# Substitutions in a minibinder against a NIPSNAP domain-containing protein

The target was a NIPSNAP domain-containing protein from Sphingomonadaceae.

Target sequence: MIVEERNYSFAPADIGPFLAIYEKEGVHIAKRVLGNLLGYFRTEIGPDLNEIVHLWGFEDLNDRAVRRQALWADPEWRAFAARCPSPVRQRNRLLMPTAWSPIR

Starting binder sequence: MEGRPPTMEDLEEVRARIRALAAAGNANALLWELFYLADQLQELVFYAEYKGMDPEEFRRLKETIEELRREAEEAIEYLESR

The two are predicted to dock like this:
């Protein structure tokens, strides 16, 4: 399994509305299509209180490519995104779990 | 199912969406298209590294993605300056 970490930074006025709409609509679509939500967090203490961090598991890079392509081909996802505040910055990294990681 | 890189047909659909969103004055949706294009660039790079790709095809797709990002950025800048 590989793990993708995605970091979204928002304008202060947008993070609340984003999380509300995501909780109501976006999370169900994303879980259905991406398949393996490992964690979804907002910053409680840190350099950017308007940043969220979310983690997804995939079998490999091919599985990630197929599932992310399917996400953006999904009409419910596109409709959700059209109503959802956009982050102002997005970063990611792909991670390999170690043998002792409880997520592996 | 095998994953595949973005195709020129995929990118022409994005071009059409960017132009429609710009005409509609929808800067928020244009920002989402920018992040979608950043993800498409990553998928292109990962595919080329993992499966290999003709260097000319890689260059053409990469340049098209970068062009579309500039078009969306310019549209956002115009809308924010009004």
């Amino acid at each position: 399994m590989i793990v993708e970490e995605r970091n979204y930074s928002f304008a202060p006025a947008d993070i609340g509305p984003f999380l509300a709409i995501y909780e109501k609509e976006g999370v169900h679509i994303a879980k259905r299509v991406l398949g393996n939500l490992l964690g979804y967090f907002r910053t409680e203490i840190g350099p950017d209180l308007n940043e969220i961090v979310h983690l997804w598991g995939f079998e490999d890079l091919n599985d990630r490519a197929v599932r992310r392509q399917a996400l953006w081909a999904d009409p419910e996802w596109r409709a959700f995104a059209a109503r959802c505040p956009s982050p102002v910055r997005q970063r990611n990294r792909l991670l390999m779990p170690t043998a002792w990681s409880p997520i592996r | 199912m095998e994953g595949r890189p973005p195709t020129m047909e995929d990118l022409e659909e994005v071009r059409a969406r960017i132009r429609a969103l710009a005409a509609a004055g929808n800067a928020n949706a244009l920002l989402w298209e920018l992040f979608y294009l950043a993800d498409q660039l990553q998928e292109l790079v990962f595919y080329a590294e993992y499966k290999g790709m003709d260097p000319e095809e890689f260059r053409r797709l990469k340049e098209t993605i970068e062009e579309l990002r500039r078009e969306a950025e310019e549209a956002i800048e115009y809308l924010e300056s009004r």

Every structure and binding outcome described here was computed, and none was measured.

## The second helix and the N-terminal loop

The first step combined L31Y and D39A in the binder's second helix and was disfavored by the calculation. Leu31 had rested against target Ser86, while Asp39 had formed salt bridges with target Arg6 and Arg68. The variant could not be placed reliably. Either tyrosine's bulk or the loss of the acid could have been responsible.

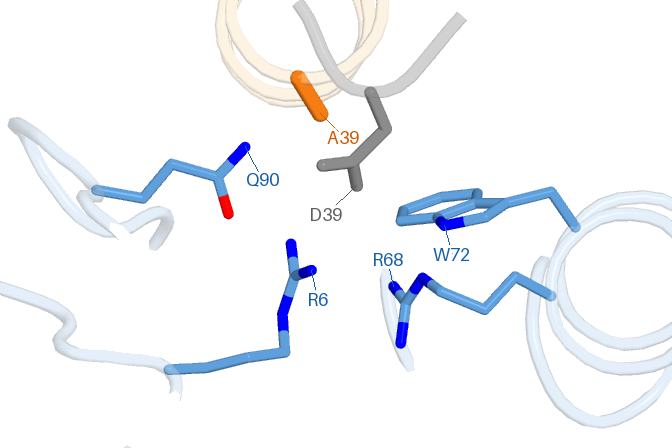
D39A near target Arg6, Arg68, Trp72 and Gln90, with the old side chain gray, the new one orange and target residues blue. In every panel, a dashed line is a polar contact in that particular model; the description keeps to bonds found in a majority of the models.

K51R, farther along that helix, underperformed the starting design in silico. Lys51 had no consistent target partner and arginine preserved its charge, so the contacts did not explain why the binding mode became uncertain.

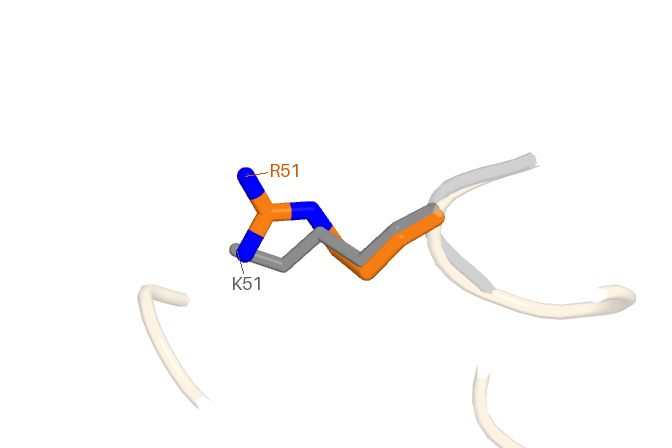
K51R, with the variant overlaid on the earlier pose and no target residue near enough to draw.

With E2T and G3T in the binder's N-terminal loop, computed binding went down. Glu2 had only grazed target Asn62 and Val66, but the Gly3 backbone had hydrogen-bonded to Asn62. No dependable complex emerged, perhaps because branched threonines restricted the loop. The starting design remained the best design so far.

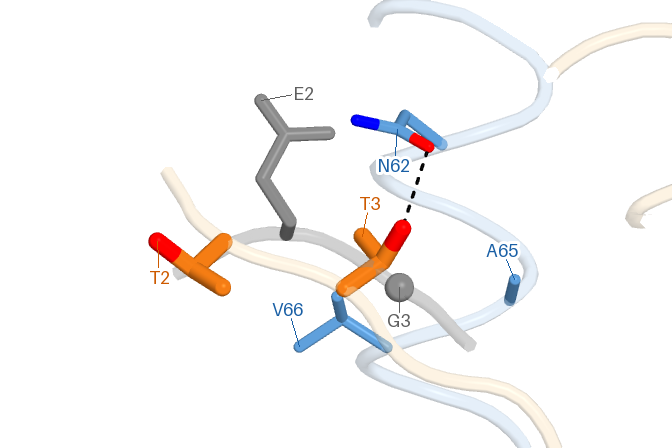
G3T and E2T beside target Asn62, Ala65 and Val66.

## The helix face from Asn28 to Leu46

V45I and F46L together were favored by the calculation and carried forward. Binder position 45 made no persistent target contact with either side chain. Phe46 had lain against target Leu61 and Leu94, whereas Leu46 only brushed Arg64 and Leu94, and binder Trp32 gained packing with target Ala81. The smaller leucine may have let the helix settle, although neither substitution was tested alone.

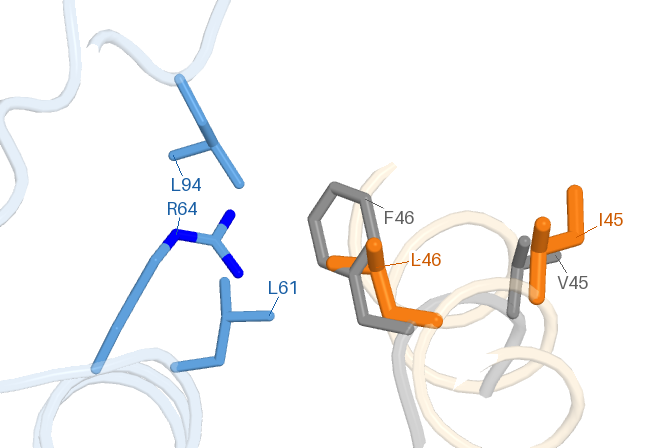
F46L and V45I with target Leu61, Arg64 and Leu94.

Predicted affinity was far lower with N28H. Binder Asn28 had hydrogen-bonded to the backbone of target Cys84 and Ser86 while touching Pro85. The histidine variant had no credible placement, suggesting that a ring could not reproduce the small amide's fit to this loop.

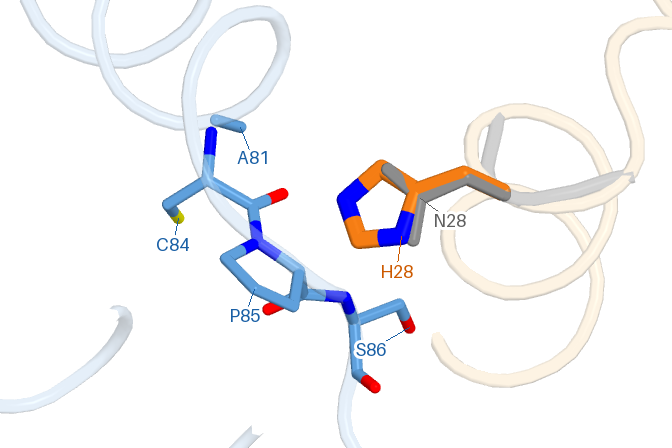
N28H, overlaid on the earlier pose, near target Ala81, Cys84, Pro85 and Ser86.

The next step, E2F with D39A, was predicted to be very harmful and was also discarded. Glu2 had been marginal to the interface, whereas Asp39 had paired with target Arg6 and Arg68 and hydrogen-bonded to Gln90. Both variants containing Ala39 lacked a reliable pose, which implicated the lost carboxylate without isolating it.

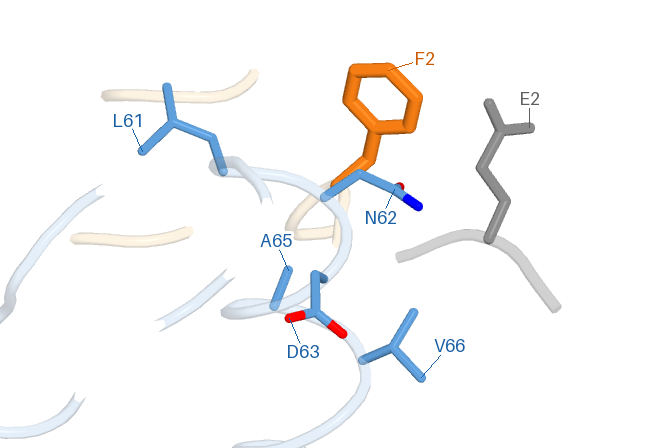
E2F, overlaid on the earlier pose, beside target Leu61, Asn62, Asp63, Ala65 and Val66.

## The helix center and the site around target Trp72

F35V with K51R outperformed the best design so far in silico and replaced it. Phe35 had covered target Pro87, Val88, Arg89 and Gln90. Val35 touched Trp72, Pro87 and Gln90, with a backbone hydrogen bond to Gln90, while Arg51 merely skimmed Asn62. Binder Leu31 reached target Val88, although Asp39 lost its salt bridge to Arg68. Since K51R alone had been disfavored earlier, the compact valine was the likelier contributor.

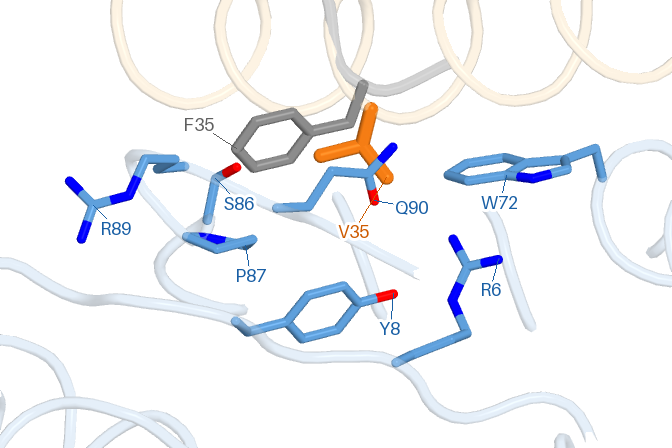
F35V among target Arg6, Tyr8, Trp72, Ser86, Pro87, Arg89 and Gln90.

Computed binding fell sharply with V35F and Y36F. Binder Val35 and Tyr36 had both contacted target Trp72, and the variant could not be positioned with confidence. The step restored a bulky ring and removed a hydroxyl at once, so their effects could not be separated.

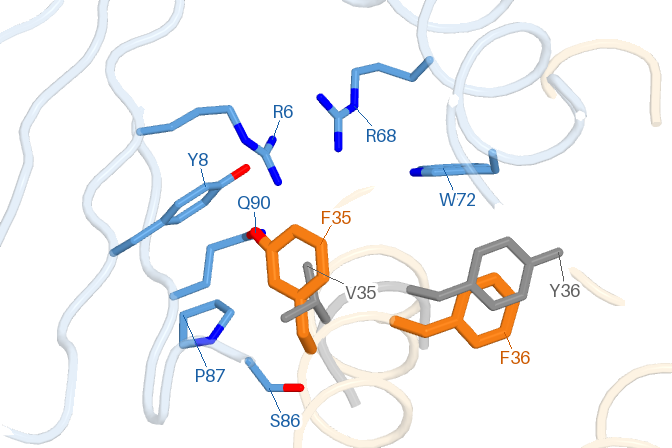
V35F and Y36F near target Arg6, Tyr8, Arg68, Trp72, Ser86, Pro87 and Gln90.

R4H with Y36V was disfavored by the calculation, leaving the best design so far unchanged. His4, in the binder's loop, preserved the backbone hydrogen bond from Arg4 to target Gln69, and Val36 still met Trp72. Valine may have covered the indole less fully than tyrosine, but the contacts gave no clear explanation.

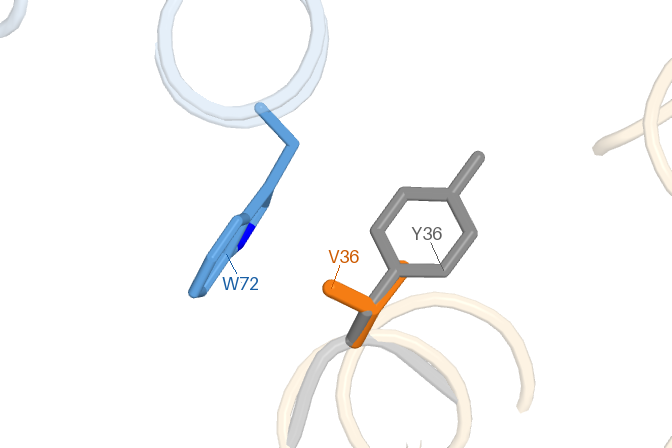
Y36V beside target Trp72.

## Opposite the target helix from Leu61 to Gln69

E43I raised predicted affinity and was retained. Binder Glu43 had formed a salt bridge with target Arg64 and touched Ala65, whereas Ile43 nestled against Ala65 and Gln69. Binder Asp39 took over the Arg64 bridge, though it also approached the like-charged target Glu4. Binder Leu46 gained contact with target Leu61 as Tyr50 lost it, and Val35 drew away from target Pro87. A nonpolar side chain apparently suited this patch, at least with another acid available for Arg64.

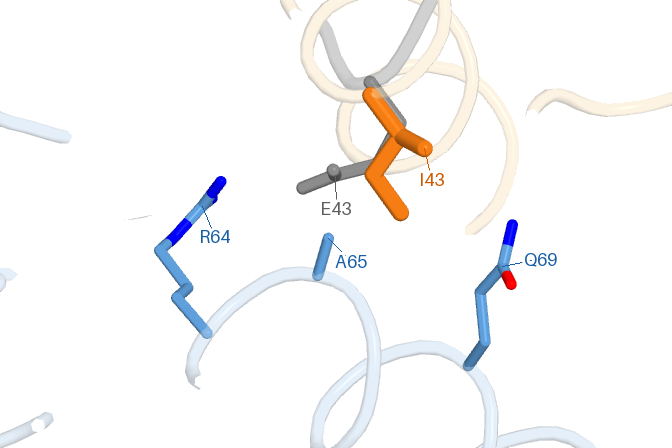
E43I facing target Arg64, Ala65 and Gln69.

Y47H was predicted to be helpful and joined the best design so far. Tyr47 had hydrogen-bonded to target Asn62 and leaned on Ala65, but His47 made no lasting target contact. Binder Tyr50 regained target Leu61, while the bridge from Asp39 to Arg64 disappeared. The smaller ring may have let Tyr50 seat better, though the contacts explained the gain only partly.

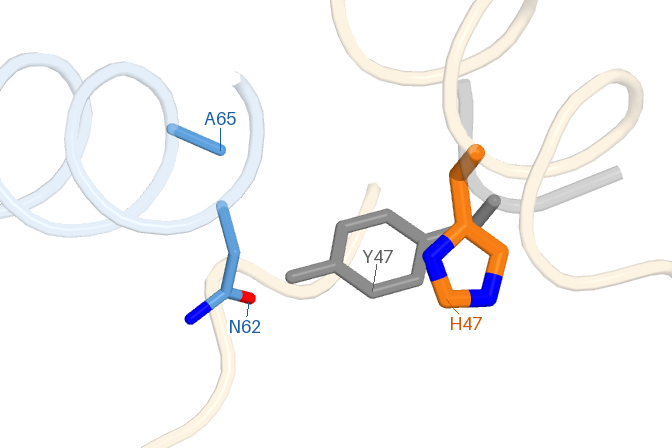
Y47H near target Asn62 and Ala65.

## The hydrophobic contacts and the flanking loops

V35F on its own underperformed in silico and was not kept. Phe35 again spanned target Pro87 to Gln90, giving up valine's contact with Trp72. Binder Asp39 recovered salt bridges with Arg64 and Arg68, but Leu31 lost target Val88, and Trp32 lost both its packing with Phe18 and its backbone hydrogen bond to Ser86. The large ring probably kept these neighbors from fitting closely.

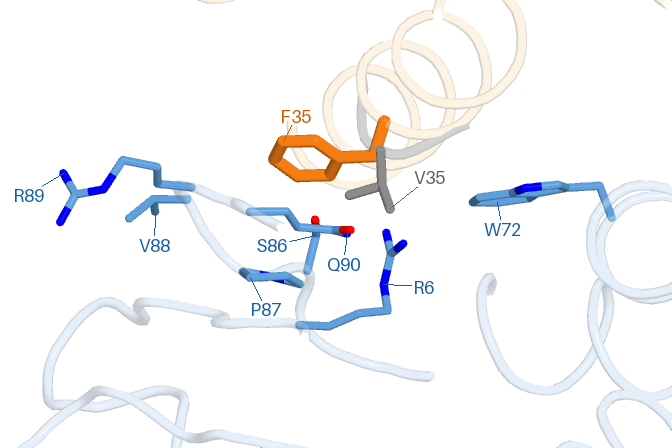
V35F with target Arg6, Trp72, Ser86, Pro87, Val88, Arg89 and Gln90.

The calculation strongly disfavored E2R. Like Glu2, binder Arg2 made only glancing contact with target Asn62 and Val66, so the contacts did not account for the result. Reversing the charge near an arginine-rich target surface was one possible cause.

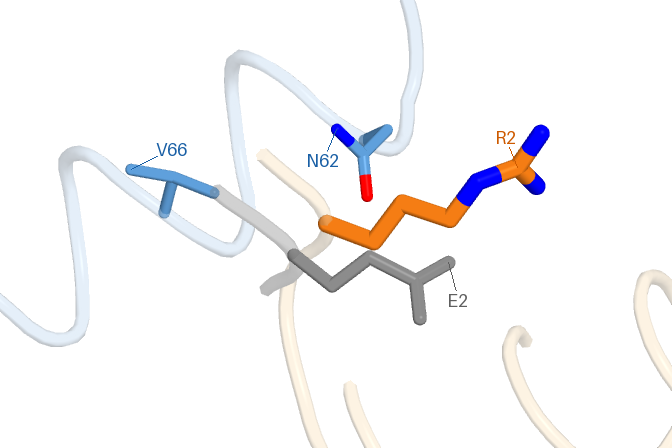
E2R beside target Asn62 and Val66.

With Y50V, predicted affinity was much lower. Binder Tyr50 had rested on target Leu61, but the pose shifted and Val50 lay against Ala82 instead. Binder Trp32 lost packing with target Cys84 and Val35 with Gln90, although Asp39 regained Arg64. Tyrosine's reach may have been needed to hold this end of the helix in place.

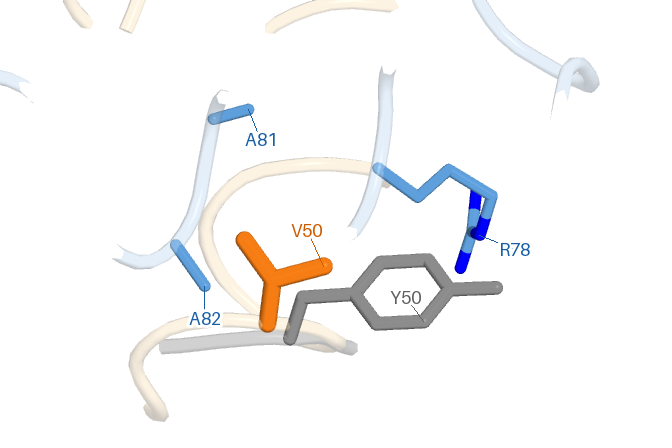
Y50V, with the old binder overlaid on the new pose, near target Arg78, Ala81 and Ala82.

E2I with N28Q greatly underperformed in silico. The binder adopted a different pose, in which Ile2 left target Asn62 and Val66 to meet Trp72 and Ala81 and form a backbone hydrogen bond with Ser86. Gln28 kept none of asparagine's contacts with the Cys84–Ser86 loop. A longer amide, a newly hydrophobic N-terminus or both could have driven the rearrangement.

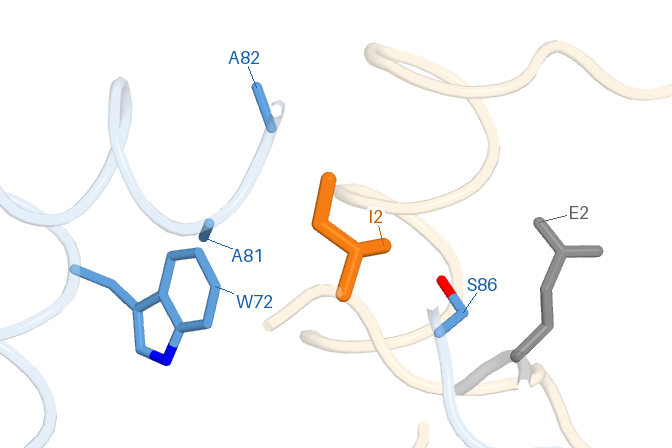
E2I, with the old binder overlaid on the new pose, near target Trp72, Ala81, Ala82 and Ser86.

Computed binding also dropped steeply with N28S. Ser28 scarcely reached target Cys84, Pro85 and Ser86 and lacked asparagine's hydrogen bonds, while binder Val35 lost target Trp72. Taken with the histidine and glutamine variants, this suggested that the loop required both the length and the amide of asparagine.

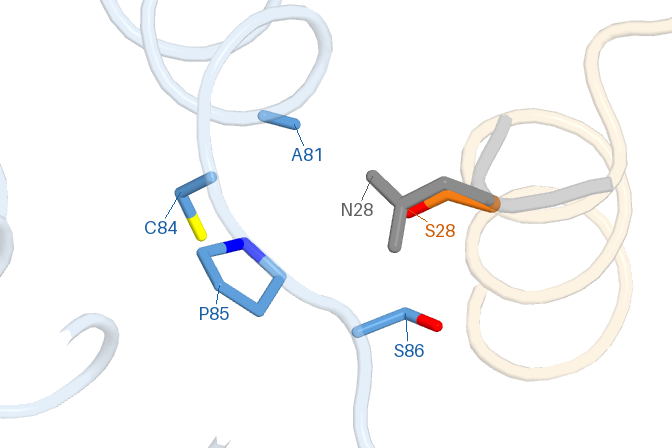
N28S facing target Ala81, Cys84, Pro85 and Ser86.

## What the target wants from a binder

The best design overall carried F35V, E43I, V45I, F46L, Y47H and K51R. Its interface was modelled confidently, and it far outperformed the starting design in silico.

Final binder sequence: MEGRPPTMEDLEEVRARIRALAAAGNANALLWELVYLADQLQILILHAEYRGMDPEEFRRLKETIEELRREAEEAIEYLESR

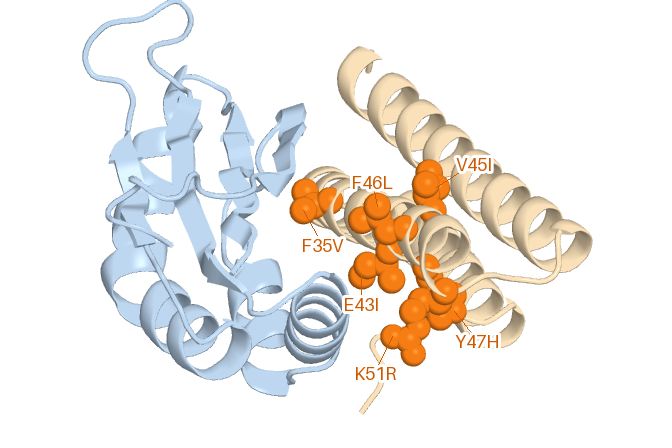
The final complex, with the target pale blue, the binder pale orange and side chains that differ from the start as orange spheres.

The predictions favored a helix anchored by Asn28, hydrogen-bonded to the target's Cys84–Ser86 loop, and by Trp32, set among target Phe18, Trp72, Ala81 and that loop. Trp32 was never substituted, so its importance was inferred from its contacts. Nearby, they favored a compact valine at position 35, with Leu31 and Tyr36 retained. In the helix center, binder Asp39 paired with target Arg6, and the amides Gln40 and Gln42 hydrogen-bonded to Gln69 and to Arg64 and Asn92, respectively. Farther along, the preferred side chains were nonpolar Ile43 against target Ala65 and Gln69, Leu46 and Tyr50 against Leu61, and histidine over tyrosine at position 47.

The calculations argued against replacing Asn28, placing a bulky ring at position 35, shortening Tyr50 or making position 2 positive. Less certainly, because these substitutions came in pairs, they also disfavored removing the acid at position 39 or altering Gly3 and Tyr36.